# Nanobody substitutions against a Bacteroidota four-helix bundle

The site on this four-helix bundle protein from Bacteroidota poses a mixed chemical problem: small and aliphatic side chains lie among aspartates and glutamates, with an arginine close by. A binder has to cover the nonpolar surface without burying charges that lack a partner. All structures and binding effects described here came from computation, not experiment.

Target sequence: MTKEELISRFRDFAIANAELIASLPFNIINKNYSNQLIRCSSSSSANYRAACRAKSTADFINKLKIVEEELDETLHFLDLLKHFNNDLSREIAELEKEGNELLSIIVSAINTIRNKIKT

Starting nanobody (VHH): QVQLVESGGGLVQAGGSLRLSCAVSGRSFSDFAFGWFRQAPGKEREFVAGISRSSIFTYVADSAKGRFTISRDNAKNSVYLQMDSLKPEDTALYYCAASEEFNLLLRYLEGGYDYWGQGTQVTVSS

This is the structural model for those sequences.
Amino acid sequence: MTKEELISRFRDFAIANAELIASLPFNIINKNYSNQLIRCSSSSSANYRAACRAKSTADFINKLKIVEEELDETLHFLDLLKHFNNDLSREIAELEKEGNELLSIIVSAINTIRNKIKT
Amino acid sequence: QVQLVESGGGLVQAGGSLRLSCAVSGRSFSDFAFGWFRQAPGKEREFVAGISRSSIFTYVADSAKGRFTISRDNAKNSVYLQMDSLKPEDTALYYCAASEEFNLLLRYLEGGYDYWGQGTQVTVSS
Repeated sequence: MTKEELISRFRDFAIANAELIASLPFNIINKNYSNQLIRCSSSSSANYRAACRAKSTADFINKLKIVEEELDETLHFLDLLKHFNNDLSREIAELEKEGNELLSIIVSAINTIRNKIKT
Repeated sequence: QVQLVESGGGLVQAGGSLRLSCAVSGRSFSDFAFGWFRQAPGKEREFVAGISRSSIFTYVADSAKGRFTISRDNAKNSVYLQMDSLKPEDTALYYCAASEEFNLLLRYLEGGYDYWGQGTQVTVSS
């Protein structure tokens, strides 16, 4: 998977989270969790783009760790929204699947780089 | 100003396959989610399949699950419905529909879509 393909995949993931948010019933629980979800899912995409422009190996790792954190938070809020929105549980599960795949890719990249640094 | 034009319909024997295409012009293709609907003579128009703007959310009606696949190609400004294992009960006029303000819970309703094509006829003989 090329760098450009992964950038596009993160972008589509951020858009899909926004599509979910737009479909949620308006209430105080969904409002609060959606504010967090849109922030962390869009931030994961933005930080991966920043990682692709890193100026050093250390900068790259630091930016990937931010992406990892944002993806983990995204998965957390998706789980919370799933609990309160049974009508969209299948859609949320699809986002959880994609979020977990992206997270696995990021964690694997971090581990690969860390192993190369251990010389 | 938005125009949706379906193509790819025709006559096919039961068990056969067809691929419907929907070409979009007049506005940015990436702004839209899409649905396919169909209407058999004397019946109400019914949902067949839908795809979100991100393409991550795809839906297929229970009557078509495992047989029909919806996809989109942003580079070609086109939406596709691949129909496999066709049955005589699939005979209908098939419509492409588009929406800018797509709600995932409204994907199966005609009212969830703003723009409609004129339809392409699919006829499945036994």

Numbering runs sequentially along each chain and follows no antibody scheme. In the starting model, the binder's CDR2 residues S52, R53 and S54 hydrogen-bonded to target E19, while I56, F57 and Y59 rested on the surrounding helices. CDR3 reached from target S23 across to D87, L88 and E91. Each candidate was made from the current lead, initially this starting design, and compared with it. Substitutions always refer to the binder.

## S54Y+F57K+R107Y

S54Y+F57K+R107Y underperformed in silico and could not be placed reliably on the target. In CDR2, S54 had hydrogen-bonded to target E19 and F57 had covered target A16, E91 and L95. In CDR3, R107 had formed a salt bridge with target E91. Added bulk, charge on a nonpolar patch or the lost ion pair could each have contributed.

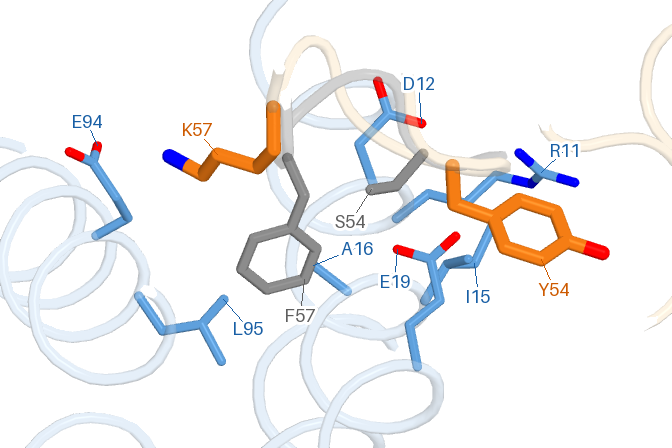
Binder F57K and S54Y are overlaid on the earlier pose near target A16, E19 and L95, with old side chains gray, new ones orange and target residues blue. These views use one predicted model apiece and draw its polar contacts as dashes; the description keeps to bonds found in a majority of the models.

## F57L

F57L was predicted to impair binding, and its docking was uncertain. Leucine kept the hydrophobic character but lacked the broad, flat ring that had spanned target A16, E91 and L95. Hydrophobicity alone was apparently insufficient.

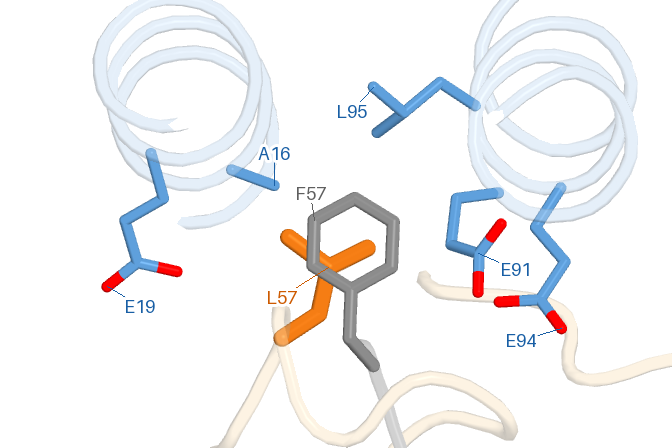
Binder F57L is shown with target A16, E19, E91, E94 and L95.

## R107L

With R107L, the modelled interaction got weaker and no dependable pose emerged. The arginine had sat near the like charge of target R90 but paired with E91. Leucine could do neither, which suggested that the salt bridge was worth more than the repulsion cost in this design.

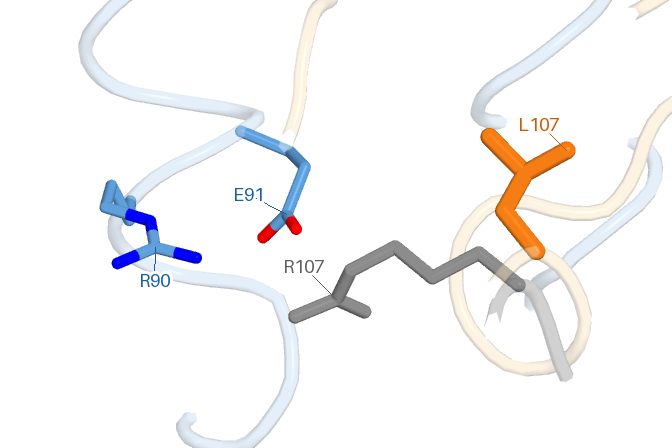
Binder R107L is superimposed on the earlier pose beside target R90 and E91.

## F57S

F57S was predicted to be damaging, leaving the binder's placement unresolved. A small, polar serine would probably have left target A16 and L95 uncovered where the ring had lain.

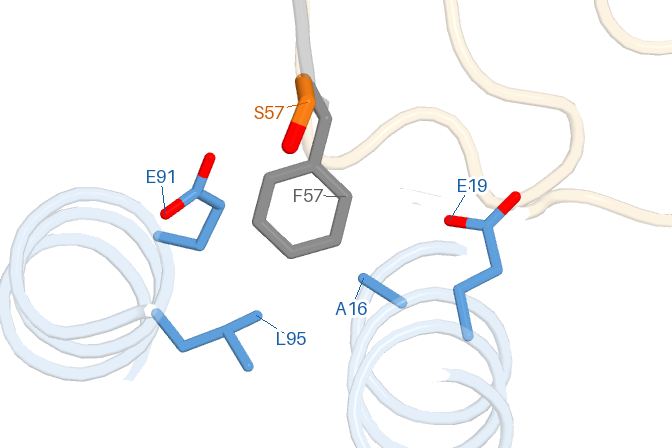
Binder F57S is laid onto the earlier pose with target A16, E19, E91 and L95.

## L104N

L104N underperformed the current lead in silico and gave no trustworthy complex. In CDR3, L104 had packed against target L20, S23, L88 and E91, and its backbone had hydrogen-bonded to S23. Asparagine is similar in size, but its amide was probably a poor match for the target's leucines.

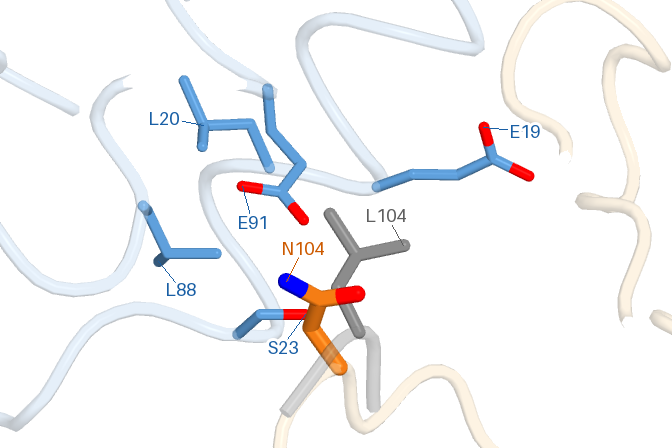
Binder L104N is overlaid on the earlier pose among target L20, S23, L88 and E91.

## S54L+F57M+L105I

The combination S54L+F57M+L105I was predicted to impair binding, with no well-defined pose. Leucine removed the S54 hydroxyl beside target E19, methionine replaced the rigid F57 ring with a flexible chain, and isoleucine moved the branch point of L105, which had rested on target D87 and L88. Their separate effects could not be distinguished.

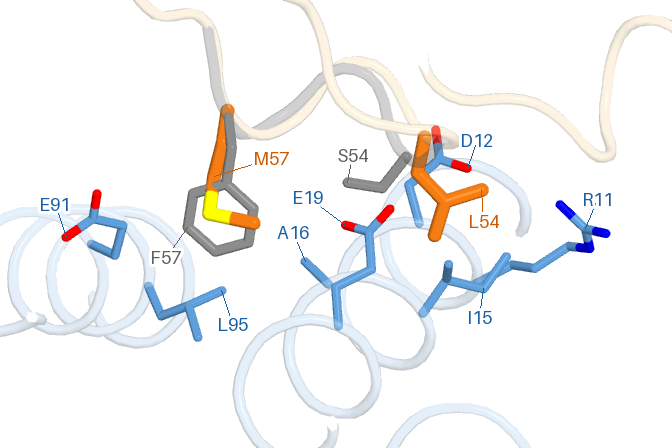
Binder F57M and S54L are superimposed on the earlier pose near target I15, A16, E19 and L95.

## R53T+I56K+L104Q

For R53T+I56K+L104Q, the modelled interaction got weaker and the binding mode was unclear. R53 had bonded to target E19 through its backbone, which threonine could in principle also do. I56 had packed on target D12 and A16, and L104 near the target's leucines. Making both of those positions polar may have cost packing, although neither substitution was tested alone.

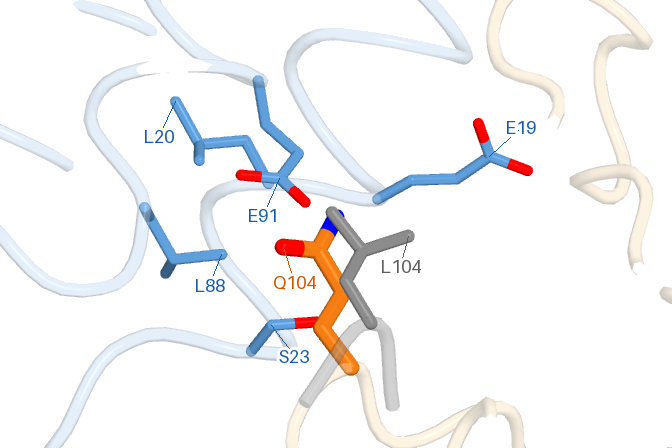
Binder L104Q is laid onto the earlier pose near target L20, S23, L88 and E91.

## F57N

F57N was predicted to be damaging, and the model did not settle on a pose. Like leucine and serine, asparagine offered no aromatic face to target A16 and L95. Together, these single substitutions pointed to a need for a large, flat side chain.

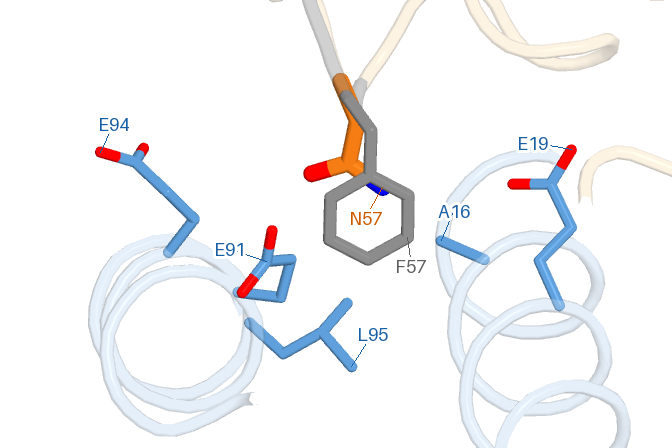
Binder F57N is overlaid on the earlier pose with target A16, E19, E91, E94 and L95.

## F102S+N103D+L104I

F102S+N103D+L104I underperformed in silico, without a credible docking. F102 had only grazed target S23, N103 had packed against it, and L104 had made the broadest contact in this stretch of CDR3. Aspartate added negative charge near an acidic surface and isoleucine changed the shape at position 104, but neither could be singled out as the cause.

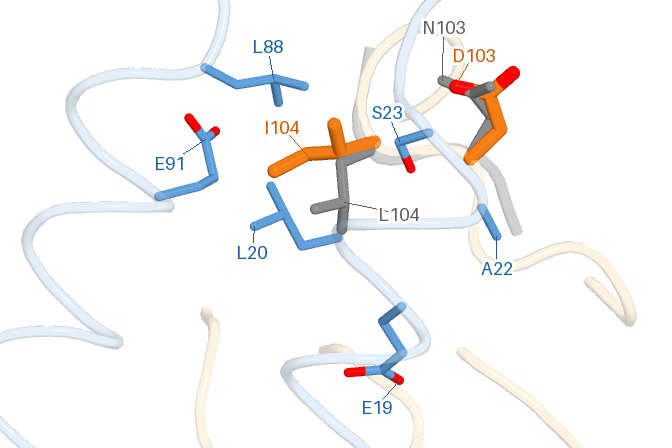
Binder L104I and N103D are superimposed on the earlier pose near target L20, A22, S23 and L88.

## L105R

L105R was predicted to improve binding and became the current lead. Leucine had simply packed on target D87 and L88. Arginine kept the L88 contact, formed a salt bridge with D87 and hydrogen-bonded to the backbone of target S23. Its aliphatic stem and charged tip seemed to suit this mixed patch. Elsewhere, binder L104 lost contact with L88, and R107 lost its salt bridge with E91.

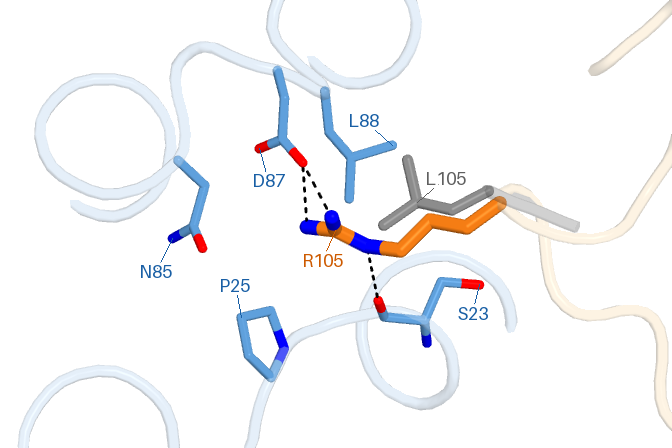
Binder L105R is shown with target S23, P25, N85, D87 and L88.

## S54N

S54N was predicted to be severely damaging, and no reliable pose remained. In the current lead, S54 fitted against target D12, I15 and A16 and bonded to E19 through both backbone and side chain. Asparagine can also donate hydrogen bonds, so its greater size or different geometry was the likely problem.

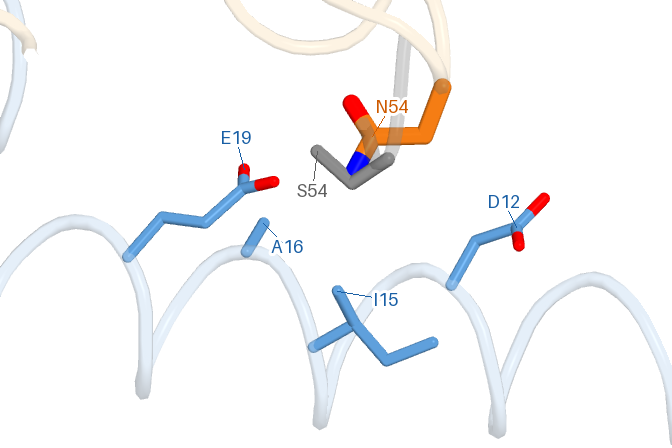
Binder S54N is shown with target D12, I15, A16 and E19.

## S54Y

On its own, S54Y made the modelled interaction much weaker and the placement uncertain. Tyrosine retained a hydroxyl but held it at the far end of a bulky ring. As with asparagine, the result suggested little room between the binder backbone and target I15, A16 and E19.

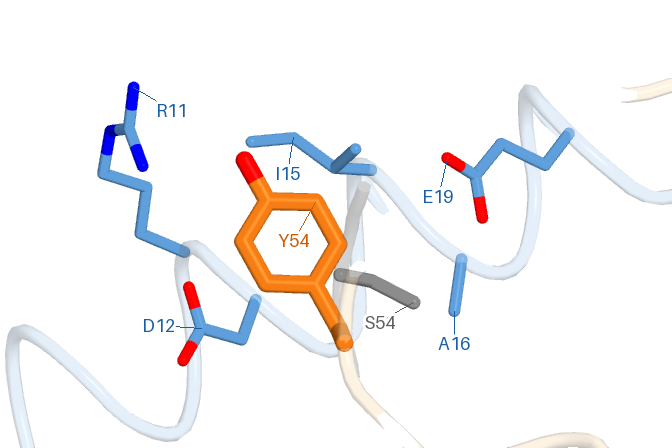
Binder S54Y is shown with target R11, D12, I15, A16 and E19.

## R107L with R105 present

Made in the L105R background, R107L outperformed the current lead by a wide margin in silico and was carried forward. Neither arginine nor leucine now touched the target steadily at position 107. Nearby, binder N103 gained packing on target A22 and a hydrogen bond to its backbone, while L104 traded packing on S23 and E91 for packing on E19.

The same substitution had been predicted to impair binding while R107 still paired with E91. With that pair already gone, leucine plausibly cost little and let CDR3 settle differently.

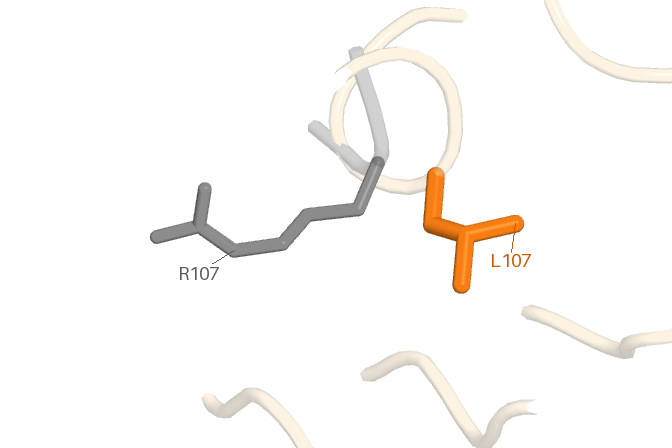
Binder R107L is shown with no target residue close enough to be drawn.

## F102L+Y108T+E110P

F102L+Y108T+E110P was predicted to be advantageous and became the current lead. Position 102 only brushed target E19, A22 and S23 before and after, and positions 108 and 110 had no lasting target contact. Binder F57 gained packing on E19, while N103 lost its hydrogen bond to the A22 backbone. These contacts did not clearly explain the gain. Proline may have stiffened CDR3, or losing a glutamate may have eased repulsion, but no substitution was isolated.

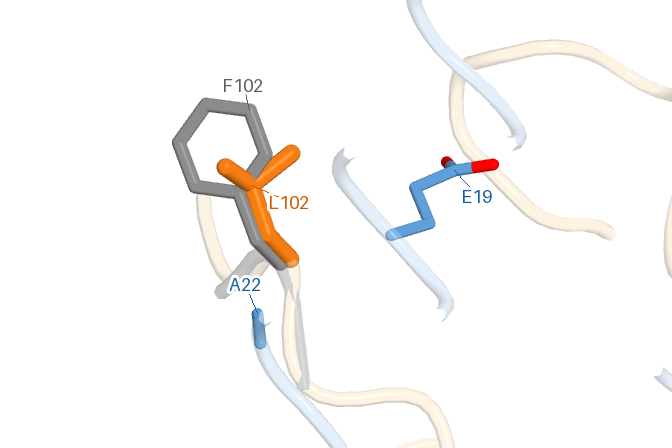
Binder F102L is shown with target E19 and A22.

## E101S

E101S was predicted to be tolerated, performing about as well as the current lead, and was not kept. Neither side chain at this CDR3 position engaged the target steadily. Binder I56 picked up contact with target L95 and N103 lost its packing on A22, with no evident net effect.

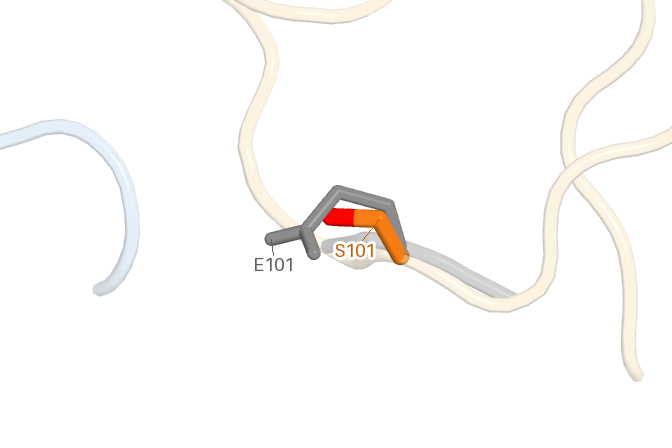
Binder E101S is shown with no target residue near enough to be drawn.

## R53L+S54D+Y59F

R53L+S54D+Y59F was predicted to impair binding greatly and yielded no convincing pose. Aspartate at position 54 would have placed a carboxylate beside target D12 and E19, where serine had fitted. Y59 had packed on target R90 and E91 and hydrogen-bonded to E91, a bond that phenylalanine's ring could not supply. R53L also removed a positive charge, although R53 had bonded to E19 through its backbone. Any of these could have mattered.

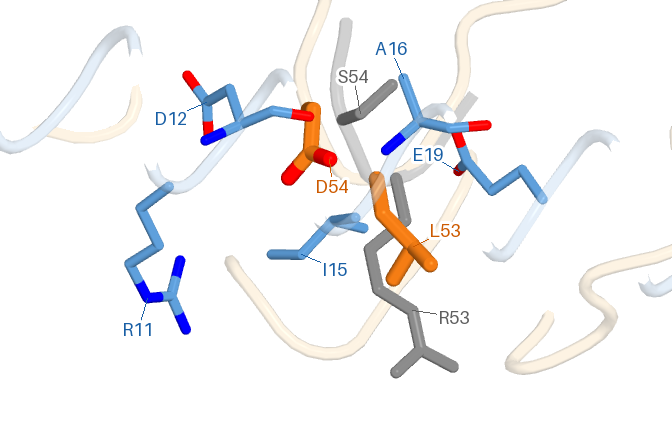
Binder S54D and R53L are laid onto the earlier pose near target D12, I15, A16 and E19.

## D31L

D31L left the modelled interaction essentially unchanged and was not carried forward. This CDR1 position made no stable target contact as either aspartate or leucine, which probably explained the indifference.

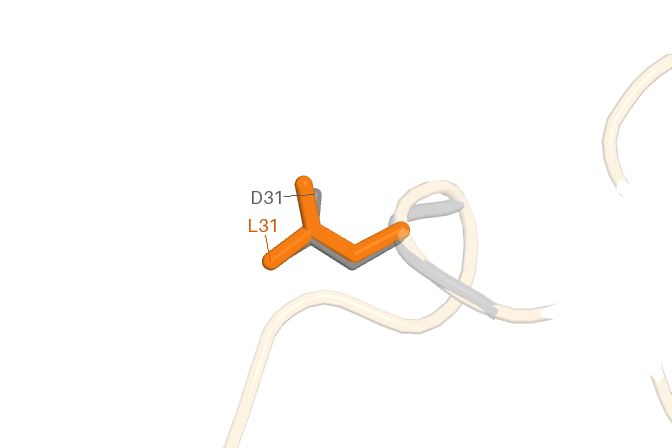
Binder D31L is shown with no target residue within drawing range.

## The resulting design

The best design overall carried F102L+L105R+R107L+Y108T+E110P, all in CDR3. It far outperformed the starting nanobody in silico, and its interface was predicted with confidence.

Final sequence: QVQLVESGGGLVQAGGSLRLSCAVSGRSFSDFAFGWFRQAPGKEREFVAGISRSSIFTYVADSAKGRFTISRDNAKNSVYLQMDSLKPEDTALYYCAASEELNLRLLTLPGGYDYWGQGTQVTVSS

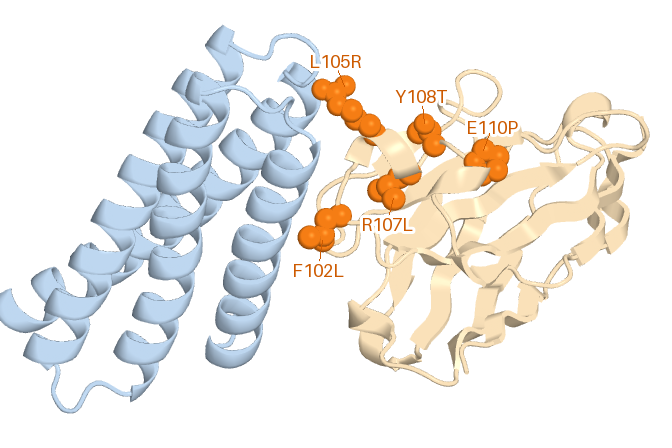
The whole final complex is shown with the target pale blue, the binder pale orange and the side chains that differ from the start as orange spheres.

## What the predictions favor at this site

The predictions favored a CDR2 that surrounded target E19 with hydrogen bonds from S52, S54 and the R53 backbone. Position 54 appeared to need small, polar serine, and position 57 an aromatic ring, which in the final model covered target A16, E19, E91, E94 and L95. Binder I56 packed on A16, the T58 backbone bonded to R90, and Y59 bonded to E91, although none of these was varied alone.

In CDR3, the models favored leucine at position 104, which ended up against target E19 with its backbone bonded to S23, while N103 rested on A22. Position 105 was best served by arginine, whose length and charge linked target D87, L88 and the S23 backbone. Leucine at 107 was favored only once R105 was present and the salt bridge to E91 had gone. L102, T108 and P110 were supported only as a set.

The predictions argued against larger side chains at 54, non-aromatic ones at 57, a polar amide at 104, and removing an arginine that still held a salt bridge. Removing the acidic side chains at 31 and 101, away from the target, brought no predicted benefit.